# Interface substitutions in a nanobody against a nucleotidyltransferase domain-containing protein

The target is a nucleotidyltransferase domain-containing protein from *Vibrio parahaemolyticus*. The binder is a nanobody, and both chains are numbered sequentially as shown.

Target sequence: MEMEKLNLDHLPLQKALVESAYNAFVNEENVIAAVLLGSLSSGKGDRVSDADVVVFTKNNFHKNAEPCFAQSEANREIFYRLEGDHNEMAHFKKYIFNDLTSAEIHCLDLSEPFKLSKPFIILFDKDEFIN

Starting nanobody sequence: QVQLQESGGGSVQAGGSLRLSCVASGSGSRLLAVDWYRQAPGKQRELVAGITRRGRIEYGDFVKGRFTISRDNAKNTVYLQMDSLKPEDTAVYYCAALFRDADLIFRWYWGHGTQVTVSS

Folding the sequences together gives this model.
Amino acid sequence: MEMEKLNLDHLPLQKALVESAYNAFVNEENVIAAVLLGSLSSGKGDRVSDADVVVFTKNNFHKNAEPCFAQSEANREIFYRLEGDHNEMAHFKKYIFNDLTSAEIHCLDLSEPFKLSKPFIILFDKDEFIN
Amino acid sequence: QVQLQESGGGSVQAGGSLRLSCVASGSGSRLLAVDWYRQAPGKQRELVAGITRRGRIEYGDFVKGRFTISRDNAKNTVYLQMDSLKPEDTAVYYCAALFRDADLIFRWYWGHGTQVTVSS
């Protein structure tokens, strides 16, 4: 569990977004890892920073993750939501919430080659796939 | 570079047993998972069994209870023990290995396949 290396106590709204994504995906059998990207992962985040999360899946779970997305959205007022596919192995949703915070959640299936670029913080990594 | 070699296929009578072996290694890359798949003529490839780096095991629904996947880390070898074989298990069996290299590129590598034939 890598969440303890990430200190967002000074950014409670962003911390809540990251924790919601963590909790929505961590217990799914076909979800193997998740990382936080962007300024929050490098310690340079502020109150307008995006919570940018990549969730790694297997067995094409990216195409069946709607319940996980719904859980991550729960109890939030959404001003804007965009969803789509970057390609056949990558599905995403992007949000702006009414409190003007924002998040991106990308489900990336490892059925085809993928490169993970630094910097990132591991949110969870069930079989040391990343670490 | 990644090296992956299957062995252990062959012909057997129904009710018999075979053990498949997959040796998988990669200089500069970390082995994350080894899966066995099979494909019979005219059918889609299907998962038989898989084992991850941390030892988490998964089986395809059709082979539950008859096949066992295991790993010997000292020999870099993953085994598929196939017991109580049926003619419907006749297929080419493929080892597939997921590696992560030093550049954090994740890639599956596939063996050439080994034929398993089960006669009634």

All structures here are computed models, and whether a substitution strengthens, weakens or preserves binding was likewise judged by computation, not by experiment.

## Phe106Ile

The Phe106Ile variant, altered in CDR3, is predicted to be damaging. In the parent, Phe106 packs against target residues Leu110, Phe129 and Ile130, and its backbone hydrogen-bonds with the backbone of Phe114. The model does not place Ile106 reliably, so its contacts are unknown. A likely reason is that isoleucine, though hydrophobic, lacks the aromatic ring that fills this greasy site. The parent is retained.

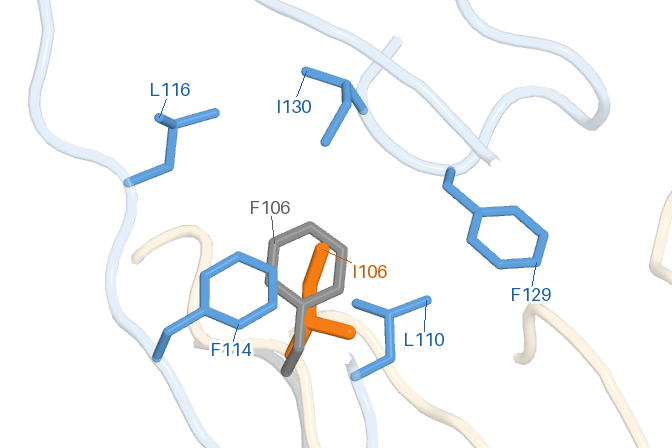
Close-up of Phe106Ile, with the old side chain in gray, the new one in orange and target residues Leu110, Phe114, Leu116, Phe129 and Ile130 in blue. Throughout, dashed lines are the polar contacts of just the one model drawn; a bond that most other predictions lack is treated as absent in the text.

## Arg54Lys/Arg100His

Together, Arg54Lys in CDR2 and Arg100His in CDR3 are predicted to be damaging. Arg54 forms a salt bridge with target Glu128 and also packs against Asp127. Arg100 packs on Ile130 and hydrogen-bonds through its side chain to the backbone of Phe129 and Ile130. Neither replacement is modelled with confidence. Lysine keeps the positive charge whereas histidine is shorter than arginine and often uncharged, but the pair cannot be separated here. The parent stays unchanged.

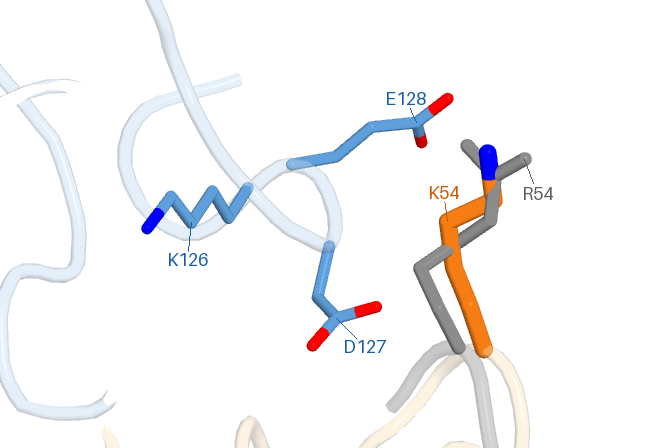
Close-up of Arg54Lys, with target residues Lys126, Asp127 and Glu128.

## Arg56Leu

Substitution of Arg56 by leucine, in CDR2, is predicted to be damaging. Arg56 forms a salt bridge with target Asp127, although it also lies near the like-charged Lys58 of the target. No dependable position is available for Leu56. Leucine carries no charge, so the loss of the ionic partner for Asp127 probably outweighs any relief from the neighboring lysine. The variant is not carried forward.

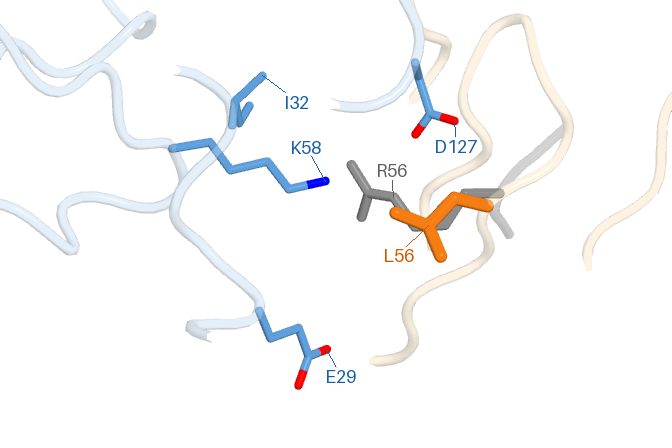
Close-up of Arg56Leu, with target residues Glu29, Ile32, Lys58 and Asp127.

## Phe106Val

Valine at position 106 is predicted to be damaging. The parent is still the starting design, so the side chain being replaced is the phenylalanine that packs on Leu110, Phe129 and Ile130. The new side chain's placement is uncertain. Valine is smaller still than isoleucine, and it presumably leaves more of this hydrophobic surface uncovered. The parent remains in place.

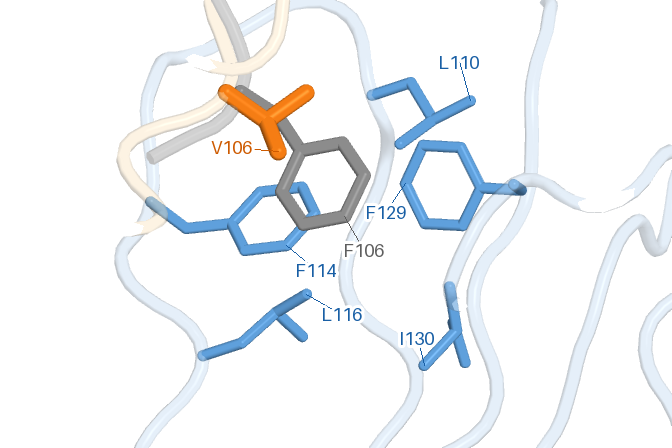
Close-up of Phe106Val, with target residues Leu110, Phe114, Leu116, Phe129 and Ile130.

## Phe106Leu

Leucine, the third replacement tried at this CDR3 position, is also predicted to be damaging. It takes over from the same phenylalanine, with its packing on Leu110, Phe129 and Ile130, but its own pose cannot be trusted. Hydrophobicity alone therefore seems insufficient; the size and aromaticity of phenylalanine appear to matter too. The starting design continues as the parent.

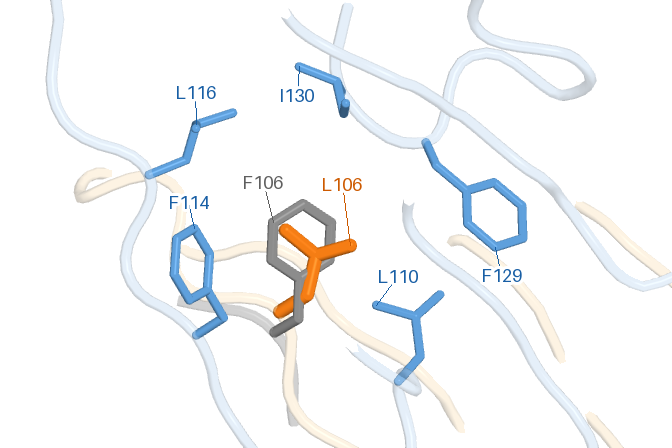
Close-up of Phe106Leu, with target residues Leu110, Phe114, Leu116, Phe129 and Ile130.

## Asp103Glu

Asp103Glu, in CDR3, is predicted to be tolerated, with binding about the same as the parent's. Asp103 sits at the edge of the interface, making only marginal contact with target residues Lys115 and Leu116. The position of Glu103 is not well defined. The neutral result is consistent with a change that preserves the negative charge at a site contributing little. With no gain predicted, the parent is kept.

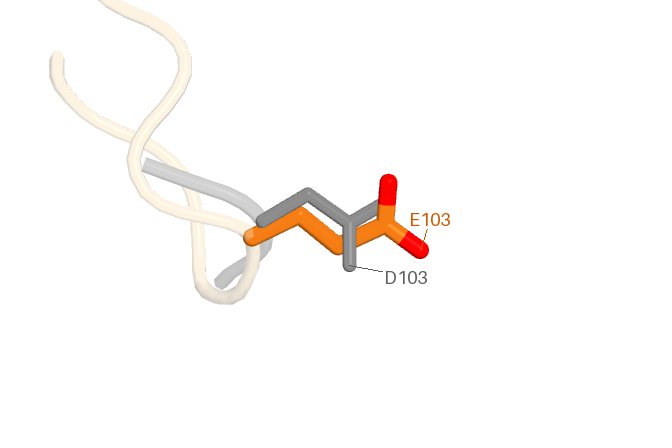
Close-up of Asp103Glu, where no target residue is close enough to be drawn.

## Glu58Leu

Glu58Leu, in CDR2, is predicted to be advantageous. Binder Glu58 forms a salt bridge with target Lys58 but also sits close to the like-charged Glu29. Leu58 makes only light contact with Glu29, Asn30 and Asn59. Elsewhere, binder Asp35 now forms a salt bridge with Lys58, and the Arg56 side chain gains a hydrogen bond to the backbone of Glu29. Removing an acid beside Glu29 probably relieves repulsion, while Asp35 supplies a new partner for the lysine. This variant becomes the parent.

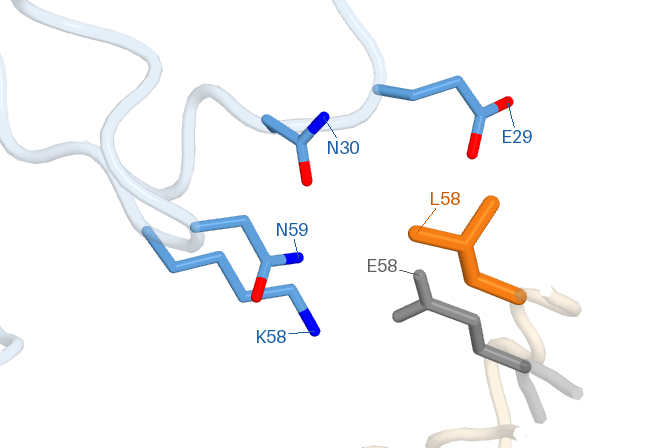
Close-up of Glu58Leu, with target residues Glu29, Asn30, Lys58 and Asn59.

## Asp35Gly

Replacing Asp35 with glycine, in CDR1, is predicted to be severely damaging. In the new parent, Asp35 forms the salt bridge with target Lys58. The model of the glycine variant is not reliable enough to read contacts from, but glycine has no side chain with which to pair with the lysine. Loss of that charge is the likeliest explanation. The Leu58 design remains the parent.

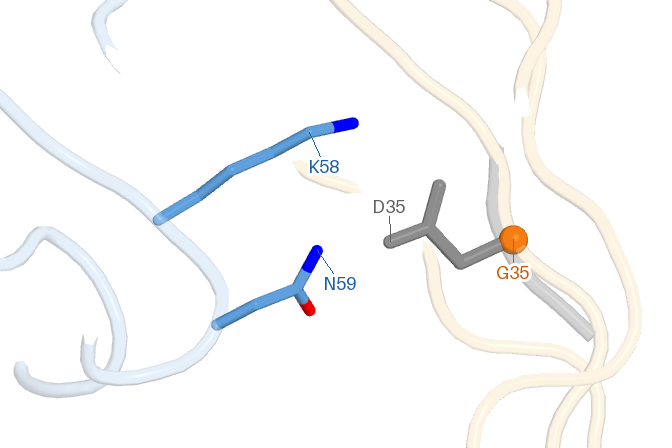
Close-up of Asp35Gly, laid onto the earlier design's pose, with target residues Lys58 and Asn59.

## Arg54Leu/Ile105Val

The combination of Arg54Leu in CDR2 and Ile105Val in CDR3 is predicted to be advantageous. Arg54 packs on target Asp127 and Glu128 and forms a salt bridge with Glu128; Leu54 keeps the packing but gives up the salt bridge. Val105 rests against Lys115, as Ile105 did. The Arg30 side chain also gains a hydrogen bond to the backbone of Glu128. That new bond may help offset the lost charge pair, though the contribution of each substitution is unresolved. Both are carried forward.

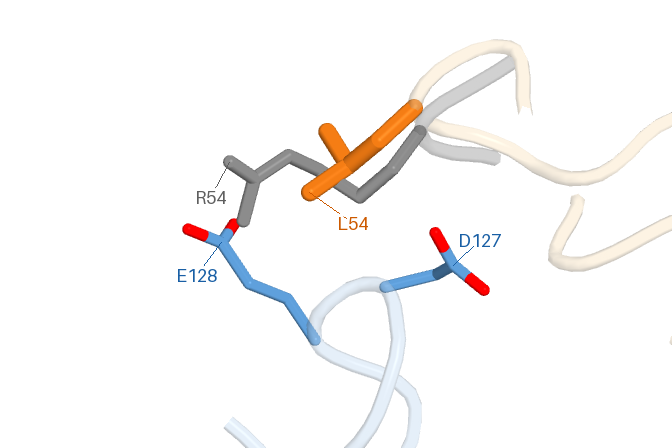
Close-up of Arg54Leu, with target residues Asp127 and Glu128.

## Leu32Gly/Arg56Met

This double variant, with Leu32Gly in CDR1 and Arg56Met in CDR2, is predicted to be severely damaging. Leu32 packs on target Phe129. Arg56 pairs with Asp127 and hydrogen-bonds to the backbone of Glu29. Neither new side chain has a trustworthy position. Glycine removes a hydrophobic side chain and methionine removes a charge, so both losses may contribute, but their shares cannot be assigned. The parent is unchanged.

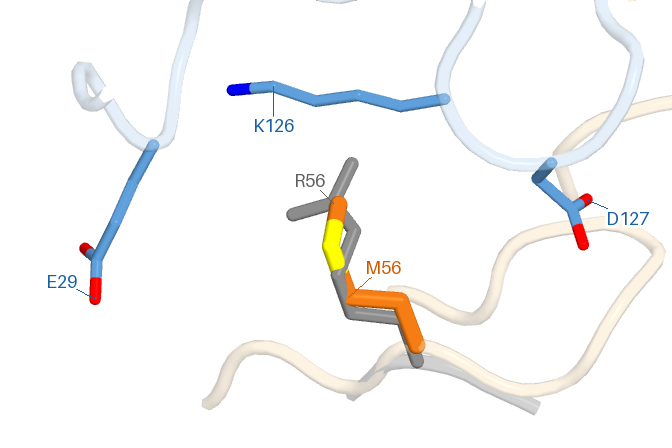
Close-up of Arg56Met, with target residues Glu29, Lys126 and Asp127.

## Arg100Tyr

Arg100Tyr, in CDR3, is predicted to be severely damaging. The Arg100 side chain hydrogen-bonds to the backbone of target residues Phe129 and Ile130. The contacts of Tyr100 cannot be read with confidence. Tyrosine is uncharged and has just one polar group on its side chain, so it probably cannot stand in for arginine at this site. The parent keeps Arg100.

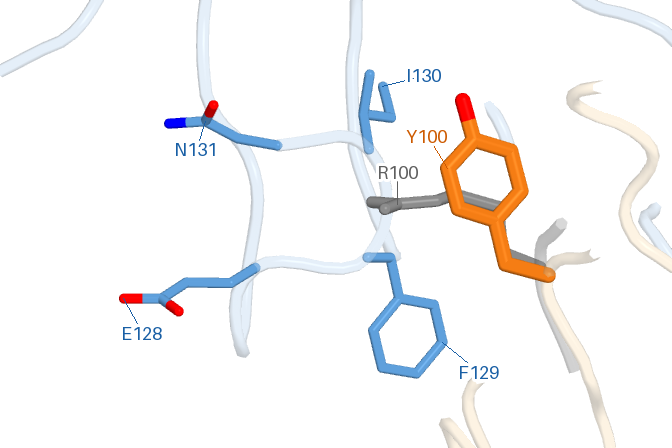
Close-up of Arg100Tyr, with target residues Glu128, Phe129, Ile130 and Asn131.

## Trp108Gln

Trp108Gln, in CDR3, is predicted to be strongly advantageous. The Trp108 side chain hydrogen-bonds to the backbone of target Leu110 and packs on Ser111. Gln108 retains only the packing on Ser111, while binder Leu98 gains contact with Leu110. A smaller, polar side chain may simply suit the surface around Ser111 better than a bulky indole, although the listed contacts do not account for so large a gain. The glutamine variant is the new parent.

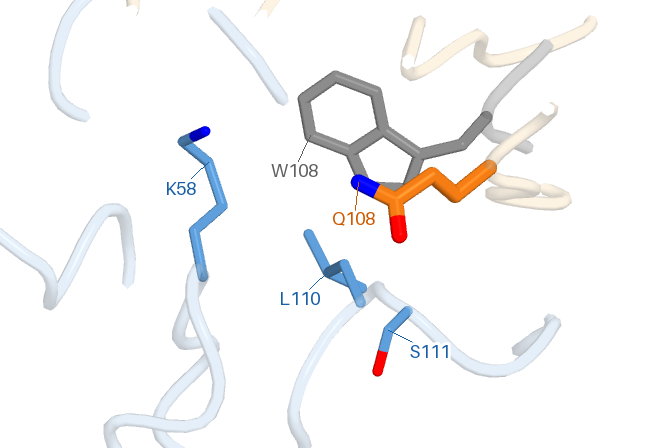
Close-up of Trp108Gln, with target residues Lys58, Leu110 and Ser111.

## Gln108Tyr

Tyrosine in place of Gln108 is predicted to be severely damaging. Gln108 packs on target Ser111; Tyr108 touches both Ser111 and Leu110. Despite this extra contact, the Arg30 hydrogen bond to the backbone of Glu128 disappears. As with tryptophan, a large aromatic group appears poorly suited to this position. Gln108 is retained.

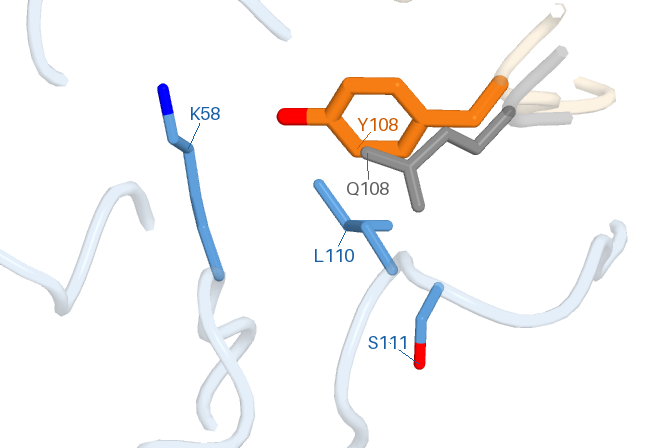
Close-up of Gln108Tyr, with target residues Lys58, Leu110 and Ser111.

## Asp35Thr

Asp35Thr is predicted to be severely damaging. Asp35 still forms its salt bridge with target Lys58, and no confident arrangement is available for the threonine. Threonine is polar but uncharged, which suggests that polarity cannot replace the negative charge here. The parent goes forward unaltered.

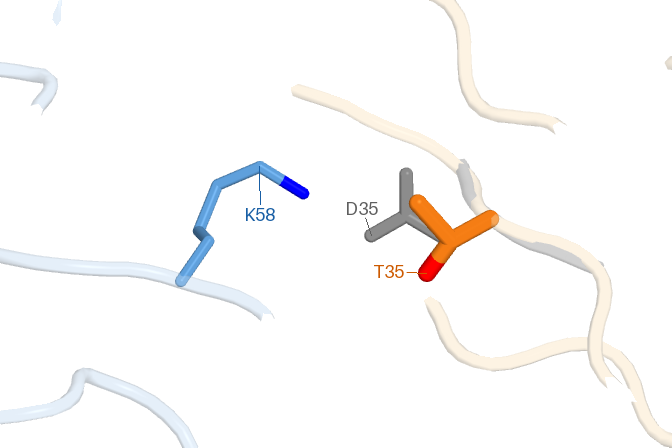
Close-up of Asp35Thr, laid onto the earlier design's pose, with target residue Lys58.

## Phe106Leu in the Gln108 parent

Retested in the current parent, Phe106Leu is predicted to be severely damaging. Phe106 here packs on target Leu110 and Phe129. Leu106 loses both contacts but keeps the backbone hydrogen bond with Phe114, and the Arg30 bond to the Glu128 backbone is lost as well. The smaller, non-aromatic side chain probably fails to fill the hydrophobic site. Phe106 stays.

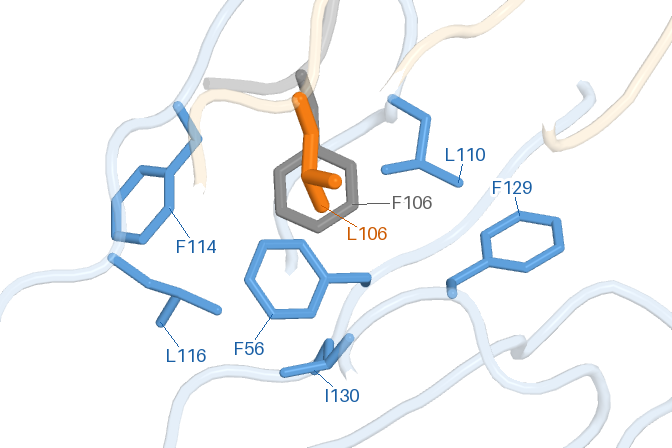
Close-up of Phe106Leu, with target residues Phe56, Leu110, Phe114, Leu116, Phe129 and Ile130.

## Leu58Ile/Arg100Tyr

Leu58Ile in CDR2 and Arg100Tyr in CDR3 are together predicted to be severely damaging. Ile58 packs on target Glu29 just as Leu58 does. Tyr100, by contrast, loses the hydrogen bonds to the Phe129 and Ile130 backbone and merely grazes Phe129. Binder Leu104 also loses its packing on Leu116 and Phe120. Arg100Tyr alone was similarly damaging in an earlier parent, so it is the likelier cause, but the effect of Leu58Ile is not isolated. The parent stands.

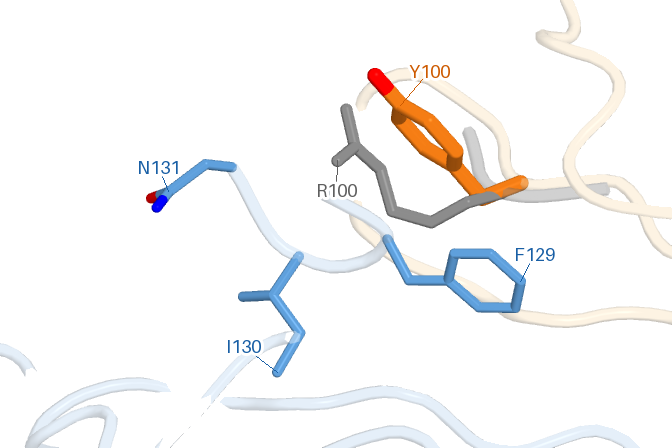
Close-up of Arg100Tyr, with target residues Phe129, Ile130 and Asn131.

## Final design

The best design overall is the Trp108Gln variant, which combines Arg54Leu, Glu58Leu, Ile105Val and Trp108Gln. It is predicted to bind far better than the starting design.

Final nanobody sequence: QVQLQESGGGSVQAGGSLRLSCVASGSGSRLLAVDWYRQAPGKQRELVAGITRLGRILYGDFVKGRFTISRDNAKNTVYLQMDSLKPEDTAVYYCAALFRDADLVFRQYWGHGTQVTVSS

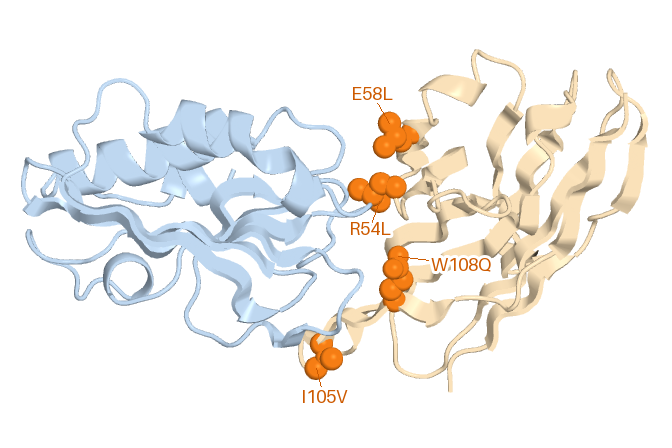
The whole final complex, with the target in pale blue, the binder in pale orange and the side chains that differ from the start as orange spheres.

## What this target wants from a binder

The predictions favor a binder that matches charges at the polar loops and fills the hydrophobic site with an aromatic ring. Phenylalanine at position 106 is the clearest requirement: isoleucine, valine and leucine are all predicted to be damaging. Arg100, which reaches the backbone of Phe129 and Ile130, should also be kept; tyrosine fails there, while histidine was tested only alongside another change.

Near target Lys58, the predictions favor an acid at position 35, since neither glycine nor threonine serves. At position 58, beside target Glu29, they favor leucine over glutamate. Arg56, facing Asp127, should keep its charge: leucine alone is damaging, and methionine fails in a pair. Position 108 favors glutamine over tryptophan or tyrosine, so large aromatics are best avoided there.

Other lessons are less certain. Leu54 and Val105 are favorable together, but neither was tested alone. Leu32 probably matters for its packing on Phe129, yet its loss was seen only alongside that of Arg56. Position 103 appears permissive, at least toward glutamate.